Shaping an antibody Fv to an anti-sigma factor antagonist

A binder for this site must cover exposed hydrophobic side chains while satisfying the hydroxyls, backbone groups and charges scattered among them. The target is an anti-sigma factor antagonist from the Terrabacteria group, and the binder is an antibody Fv. All structures and changes in binding described here are computed, not measured.

Target sequence: MEIITKTEGNKATMEISGWLDTQTAPQLGEALSGLEDSITSLVFDFTNLEYISSAGLRQVIVAYKKMAQKDGFKIINVSDEVYDVFSLTGFDSKIDIQKK

Starting design: VH: QVQLVQSGAEVKKPGASVKVSCKAFGYIDDDDYVHWVRQAPGQGLEWVGWIFPFVDFPNYAQKFQGRVTMTRDTSISTAYMELSRLRSDDTAVYYCARDGDDGEDLGIWGQGTMVTVSS VL: DIQMTQSPSSVSASVGDRVTIACRASESIYNYLNWYQQRPGKAPQLLIYAASTLYSGVPSRFSGSGSGTDFTLTINSLQPEDFATYYCQQEFGVFLTFGGGTKLEIK

Here is the predicted structure of the unmutated complex.
């Protein structure tokens, strides 16, 4: 799994590639904990994300909560297969999740 | 270490309902999911479903749709599974389970709650 | 639903033996397979996750292998405490499923 973080002002975009699961989720957790306090808006770019497990969903919760009292959090460029996980688990009713 | 402590054994008649509780102790993330798994005497493990408290949106195995309700009370770190219209083949030990220290599903299990359904 | 098939359903072995248990998925689950041990009257305990990664505190005589649809749990040099029932379980899908179990009995 690869994470590329791009920052512009108070906004961060994390490009997350590959498989987000039990073995890779800690890498995302570390990236989230490393965000500067000045970041108030966060975007996950899932253009190249192929899979998300329950461990990945927990990191999505961490990201959401981190931005809940700020300018917010959204997920973009989600494949049909990954979106189905969000839909089946109800995450798309609470988080702004956009398909490719 | 998180520990899961379940409510005590239940004896029910066919047609009744049962509500099993699962209380978490230790380092608790109340937004983490809870799974329910059952095991009939002498039989294998059967996944019943899960609830992800963050979205308050349970997912049930097809076999239990319409008869099971999973809820939680985060103020007391407790999850519940209620099974209605009980039948004799619902006699089983019911386990709750949560993620382990490495974030894997079903790493930490409750002690189980025996539910006996008999006329 | 992803169906999990274990074989054999039971096996008899002696202390010190090497035992192999198989698990097959109805479709590719990649490496998202877990193994559990259940002693009589006890809750299941996780042994292996991600097909081959030993859970914390699990003895090294346990090992897992496989990917895709075919998986194996191996127990080297059986100990008295290893006589139990073993379950595989997939977590690739949102809906989890278990194999039917393999009962390991003392000869």
């Amino acid at each position: 799994m690869e994470i590329i973080t791009k920052t512009e002002g108070n906004k961060a975009t994390m490009e997350i590639s590959g498989w987000l699961d039990t073995q890779t989720a800690p890498q995302l957790g570390e990236a989230l904990s490393g965000l500067e306090d000045s970041i108030t808006s966060l975007v996950f770019d899932f253009t190249n994300l192929e899979y998300i497990s329950s461990a990945g969903l927990r990191q999505v919760i961490v990201a959401y909560k981190k931005m809940a009292q700020k300018d917010g959090f959204k997920i973009i460029n989600v494949s049909d297969e990954v979106y189905d996980v969000f839909s089946l688990t109800g995450f798309d009713s609470k988080i702004d999740i956009q398909k490719k | 270490q998180v520990q899961l402590v379940q409510s005590g054994a239940e004896v029910k008649k066919p047609g009744a309902s049962v509500k099993v509780s699962c209380k978490a102790f230790g380092y608790i993330d109340d937004d983490d999911y809870v799974h329910w798994v059952r095991q009939a005497p002498g039989q294998g493990l059967e996944w019943v479903g899960w609830i992800f408290p963050f979205v308050d949106f349970p997912n049930y195995a097809q076999k239990f749709q319409g008869r099971v309700t999973m809820t939680r009370d985060t103020s007391i770190s407790t999850a519940y599974m209620e099974l209605s219209r009980l039948r004799s083949d619902d006699t089983a030990v019911y386990y709750c389970a949560r993620d382990g220290d490495d974030g894997e599903d079903l790493g930490i299990w409750g002690q189980g709650t025996m539910v006996t359904v008999s006329s | 639903d992803i169906q999990m098939t274990q074989s054999p359903s039971s096996v008899s072995a002696s202390v010190g033996d090497r035992v192999t248990i198989a698990c097959r998925a109805s479709e590719s689950i990649y490496n998202y397979l877990n193994w559990y041990q259940q002693r009589p009257g006890k809750a299941p305990q996780l042994l292996i996750y991600a097909a081959s990664t030993l859970y914390s505190g699990v003895p090294s005589r346990f090992s897992g292998s496989g990917s895709g649809t075919d998986f194996t749990l191996t127990i080297n040099s059986l100990q008295p405490e290893d006589f139990a029932t073993y379950y595989c379980q997939q977590e690739f899908g949102v809906f989890l499923t278990f194999g039917g179990g393999t009962k390991l009995e003392i000869k």

Numbering runs sequentially along each chain. Binder residues are marked VH or VL, and unmarked residues belong to the target. Initially, aspartates in CDR-H1 face R58 and K65, CDR-H2 covers a hydrophobic patch around I61 and F91, and VL aromatics gather around W19 and Y51. Each mutant is made from the best design so far, the working design, and compared with it.

One would expect the first mutant, VH D102N with VH D105T, to bind about as tightly as the working design. VH 102 only grazes T22 either way, and the hydrogen bond lost between VH 105 and S54 appears dispensable. Neither swap is kept.

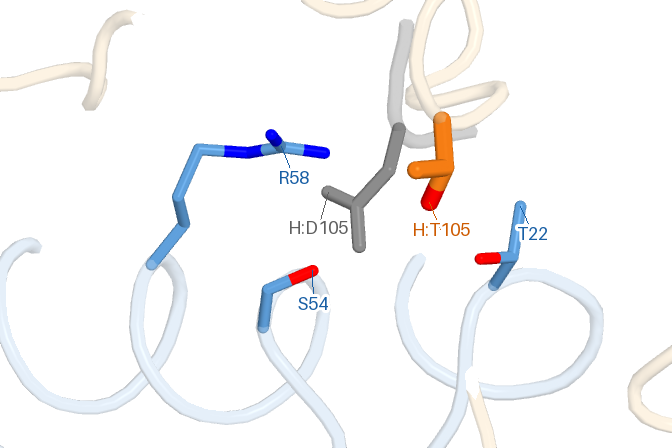
VH D105T is shown near T22, S54 and R58, with the old side chain gray, the new one orange and target residues blue. Dashes in these pictures mark polar contacts in a single prediction; some don't hold up in repeat predictions, and the text doesn't count them.

The mutant with VH F54L and VL T53S seems, in the model, to bind less strongly, and is dropped. VH F54 lies against I61, Y64, F91, K94 and I95, with a backbone hydrogen bond to K94, whereas leucine reaches only I61 and Y64. VL 53 still skims Q23, but VL E91 loses its backbone bond to Y51. Either loss could contribute.

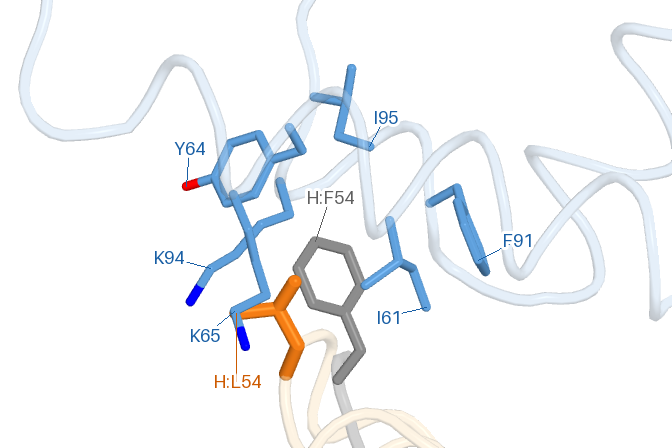
VH F54L is shown with I61, Y64, F91, K94 and I95.

With VH F54W, VH E104D and VL Y32F, predicted binding weakens. The swaps alter the ring on the hydrophobic patch, a glutamate near T22 and a tyrosine bonded to D21. No reliable pose emerges to explain the result, and the working design stands.

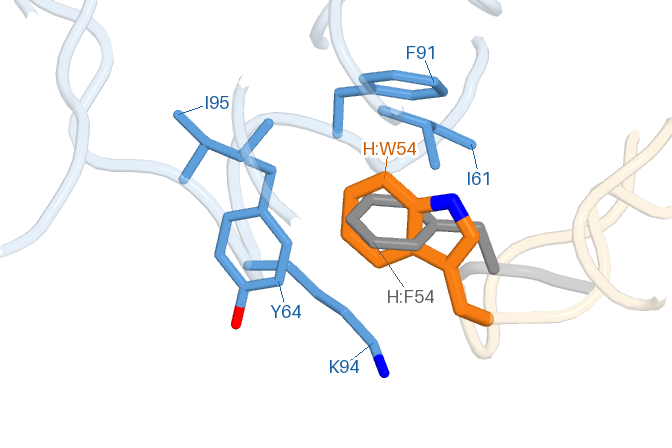
VH F54W is shown with I61, Y64, F91, K94 and I95.

With VH Y33P, VH N59Y and VL Y32S, the binder is predicted to hold the target less firmly. The original residues hydrogen-bond to S54, the L88 backbone and D21, respectively. Removing aromatic rings may cost packing, but the mutant's placement is too uncertain to tell, and it is discarded.

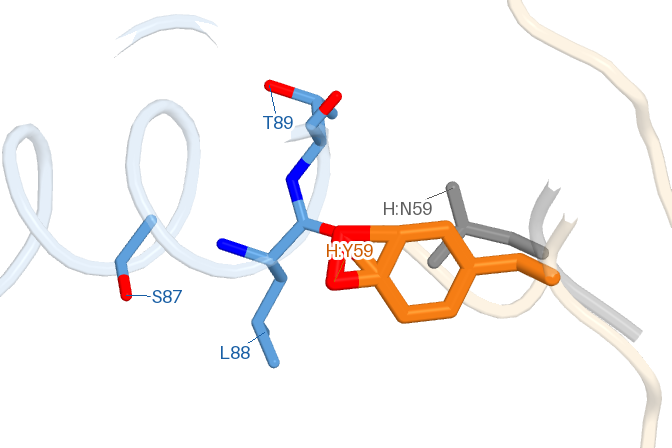
VH N59Y is shown beside S87, L88 and T89.

One would expect the mutant with VH Y33F and VH F52L to bind more tightly. VH 33 gives up its hydrogen bond to S54 and trades contact with R58 for L57, while the smaller VH 52 leaves L57 but keeps I61 and F91. A wholly nonpolar ring may suit L57, although neither swap is tested alone. Both enter the working design.

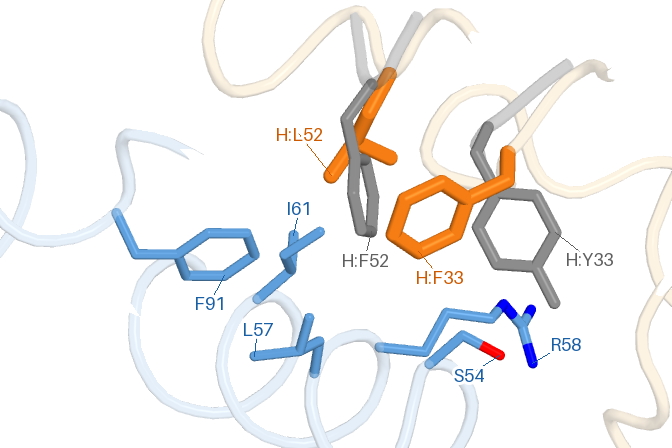
VH F52L and VH Y33F are shown with S54, L57, R58, I61 and F91.

The mutant carrying VH V55T, VH F57K and VH D102N appears, by prediction, to bind more strongly. Threonine keeps valine's contacts with G90 and F91 and adds a hydrogen bond to the T89 backbone. Lysine replaces a ring resting on T89 and G90 and bonds to the backbone of S87 and L88, while VH 102 stays peripheral. Exposed backbone at this helix end plausibly welcomes polar partners. All three swaps are carried forward.

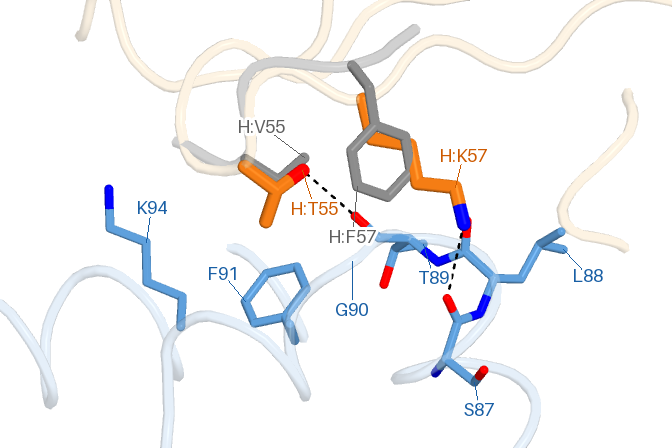
VH V55T and VH F57K are shown along S87 to F91.

With VH D31K, predicted binding weakens sharply. The aspartate forms a salt bridge with K65, whereas lysine lies against R58, I61 and V62, bringing its positive charge close to the arginine. Nearby, VH D32 loses its packing against R58. Repulsion in place of attraction is the likely cause, and the aspartate stays.

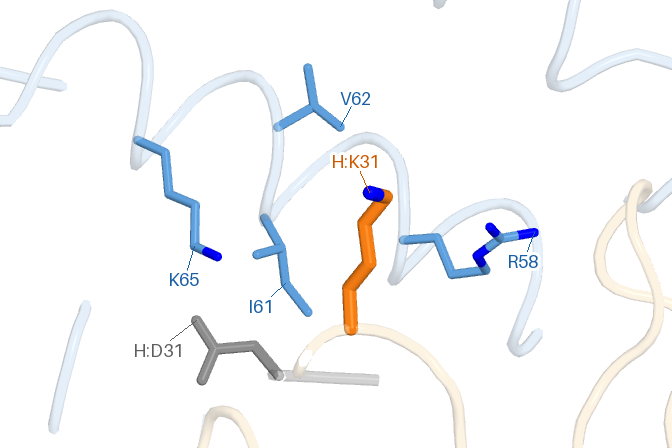
VH D31K is shown with R58, I61, V62 and K65.

With VL V94F, the modelled binder holds the target more firmly. Valine touches only L88, but phenylalanine extends across S53, S54, L57, V85, L88 and T89. This lone swap is adopted, its broader packing apparently outweighing losses that include the VH N59 hydrogen bond to L88 and a VH D105 salt bridge with R58.

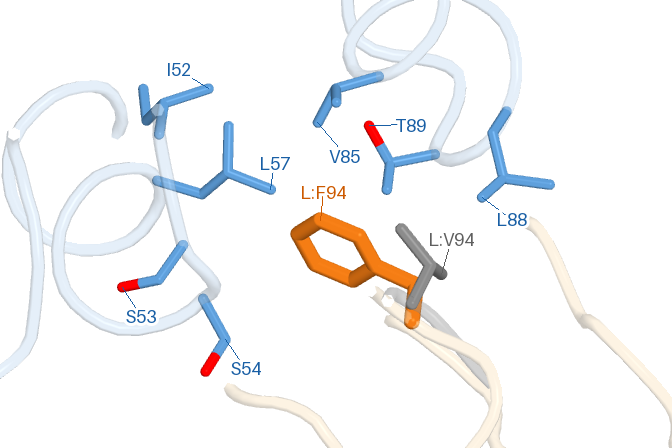
VL V94F is shown with S53, S54, L57, V85, L88 and T89.

One would expect the mutant combining VH F54Q, VH G103W, VL Y32W and VL E91S to bind far more weakly. It makes a hydrophobic contact residue polar and puts a bulky ring where glycine bonds to T22 through its backbone. Either might be costly, but without a trustworthy pose the cause remains open. None is retained.

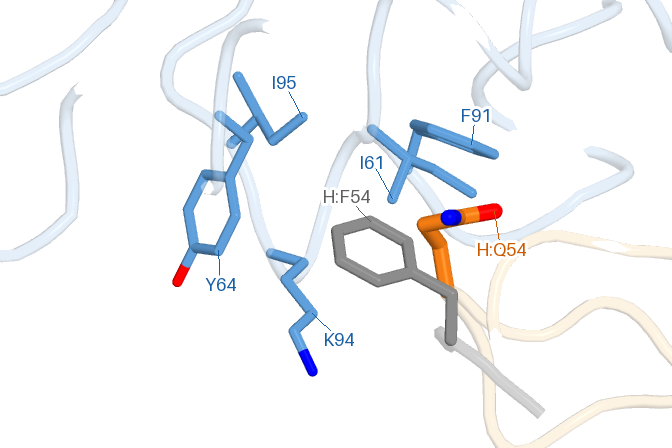
VH F54Q, laid onto the earlier design's pose, is shown with I61, Y64 and F91.

The mutant with VH D32F, VH F54L and VL Y32F seems, as computed, to bind less strongly, and is set aside. VH 32 still touches R58, but both it and VH D99 lose their salt bridges there. VH 54 retreats to I61 and F91, and VL 32 loses its bond to D21. The effects of these losses cannot be separated.

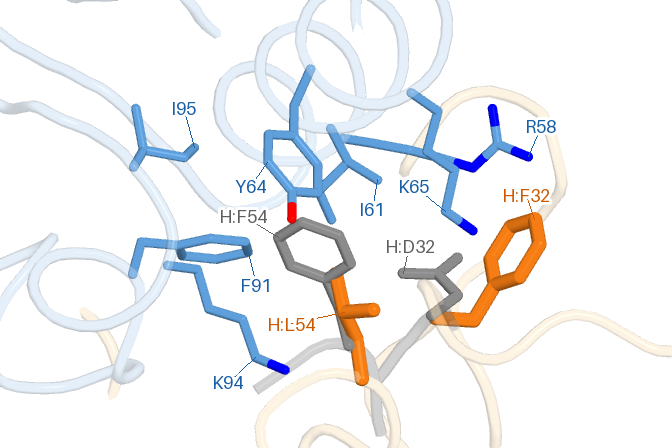
VH F54L and VH D32F are shown with R58, I61, Y64 and F91.

With VL Y32F and VL T53N, predicted binding holds steady. The VL 32 ring still covers W19, D21 and Y51 without its hydrogen bond, and the previously unengaged VL 53 now bonds to Q23. The hydroxyl may be unnecessary, or the new bond may compensate. The working design is unchanged.

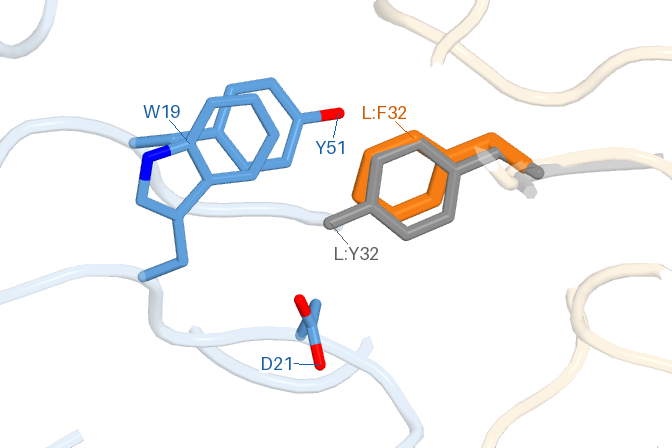
VL Y32F is shown with W19, D21 and Y51.

With VH D32F, VH P58T, VH E104D and VL G93R, the binder is predicted to hold the target more firmly. Where glutamate scarcely meets T22, the shorter VH D104 forms a hydrogen-bond network with T22, S53, S54 and A55, a cluster of hydroxyls and backbone groups that plausibly suits a carboxylate. VH F32 exchanges a salt bridge for packing across S54, L57, R58 and I61, while VH D29 takes up pairing with R58. VL R93 keeps glycine's backbone bond to Y51, leans on that ring and adds a salt bridge with E81. VH 58 makes no lasting contact, and VH K57 loses its bonds to the target backbone. All four swaps are kept, with the credit unresolved.

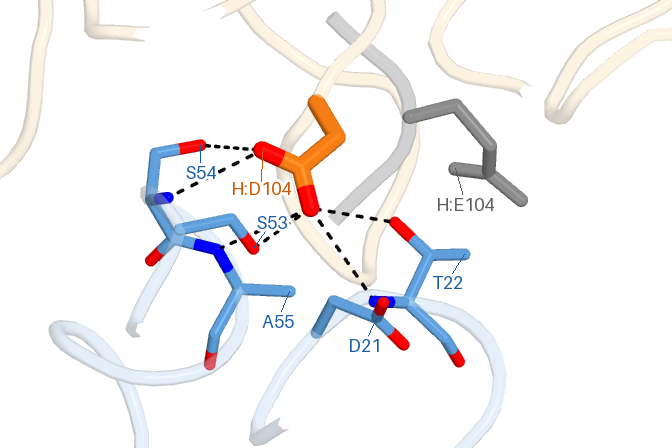
VH E104D is shown near T22, S53, S54 and A55, with the old binder laid onto the new pose.

One would expect the mutant with VH D29F, VH K57A, VH G103A and VL Y32F to bind about as tightly as the working design. VH 29 loses its salt bridges with R58 and K65, and VH 57 keeps only T89. VH 103 trades its bond to T22 for contact with S54 and A55, and VL 32 trades its bond to D21 for contact with S53. These changes may be small or may cancel, and none is adopted.

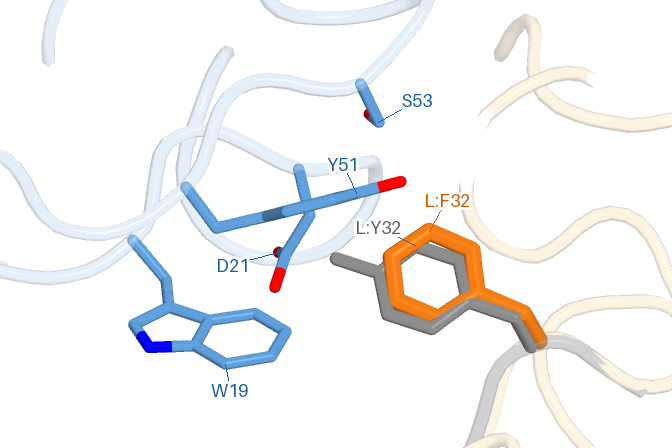
VL Y32F is shown with W19, D21, Y51 and S53.

The mutant with VH F33N, VH G103M, VH D104L and VL T53L appears, in the model, to bind far less strongly. VH 33 leaves S54 and L57, and the whole VH 104 network disappears. In return, VH M103 merely rests on S54 and VL L53 brushes Q23. The lost ring and carboxylate are the likeliest causes, though neither is isolated, and the mutant is rejected.

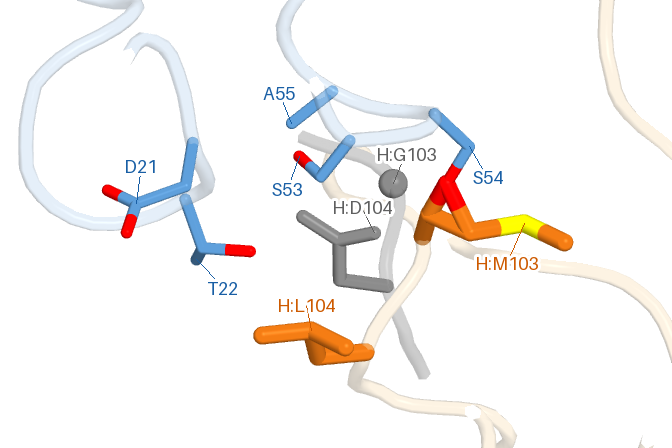
VH D104L and VH G103M are shown with T22, S53, S54 and A55.

With VH D29F and VH D99N, computed binding stays about level, and neither swap is kept. Both positions lose their salt bridges, but VH N99 and the VH G103 backbone now hydrogen-bond to R58. Neutral partners evidently can suffice for this arginine.

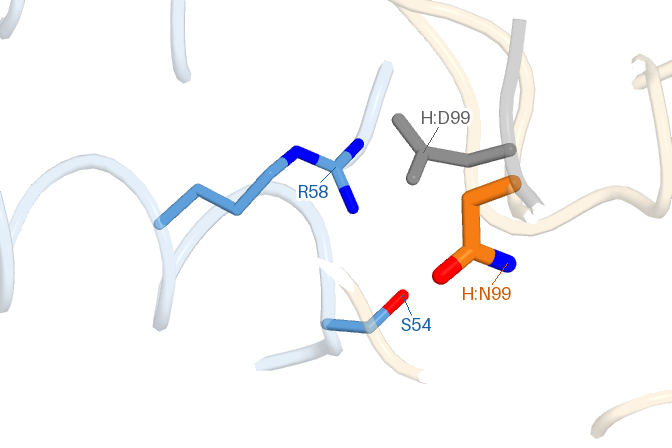
VH D99N is shown beside S54 and R58.

With VH F54L and VL Y32F, the binder is expected to hold the target about as firmly. Leucine keeps I61 and F91 but loses Y64 and K94, while VL F32 gives up the D21 bond and reaches S53. Since earlier mutants containing VH F54L fare worse, its cost may depend on the surrounding interface. The working design stands.

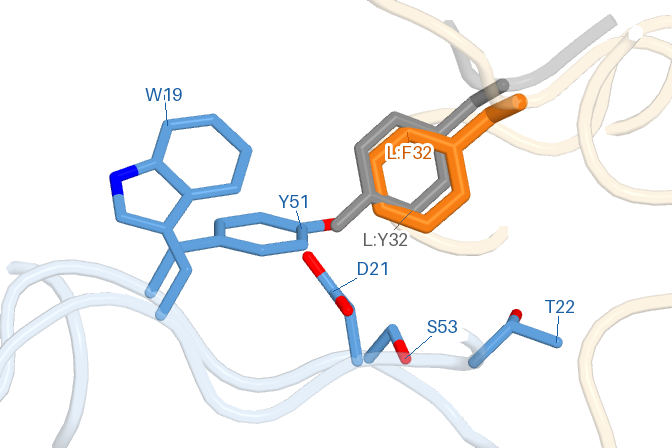
VL Y32F is shown with W19, D21, T22, Y51 and S53.

The best design overall carries VH D32F, Y33F, F52L, V55T, F57K, P58T, D102N and E104D, together with VL G93R and V94F. It is predicted to bind far better than the starting design, through a confidently modelled interface.

Final design: VH: QVQLVQSGAEVKKPGASVKVSCKAFGYIDDDFFVHWVRQAPGQGLEWVGWILPFTDKTNYAQKFQGRVTMTRDTSISTAYMELSRLRSDDTAVYYCARDGDNGDDLGIWGQGTMVTVSS VL: DIQMTQSPSSVSASVGDRVTIACRASESIYNYLNWYQQRPGKAPQLLIYAASTLYSGVPSRFSGSGSGTDFTLTINSLQPEDFATYYCQQEFRFFLTFGGGTKLEIK

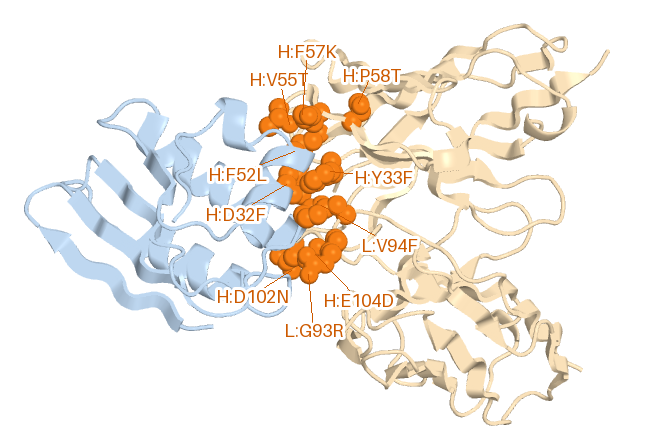
The final complex is shown with the target pale blue, the binder pale orange and side chains that differ from the start as orange spheres.

The predictions favor broad nonpolar coverage of the target's helices. The clearest case is phenylalanine at VL 94, spanning L57, V85 and L88. Phenylalanines at VH 32 and VH 33 and leucine at VH 52 extend that coverage, though their support comes from combined swaps. Nothing tried at VH 54 improves on phenylalanine, and a ring at VL 32 serves against W19 and Y51 with or without its hydroxyl.

Around this core, the predictions favor aspartate at VH 31 facing K65 and, less directly, aspartate at VH 104 beside T22 and S54, threonine at VH 55 against the T89 backbone, and arginine at VL 93 near E81. The charges at VH 29, VH 57 and VH 99 appear replaceable. The clearest thing to avoid is a positive charge at VH 31. Combinations that strip the ring from VH 33, make VH 54 polar or make VH 104 hydrophobic are also disfavored.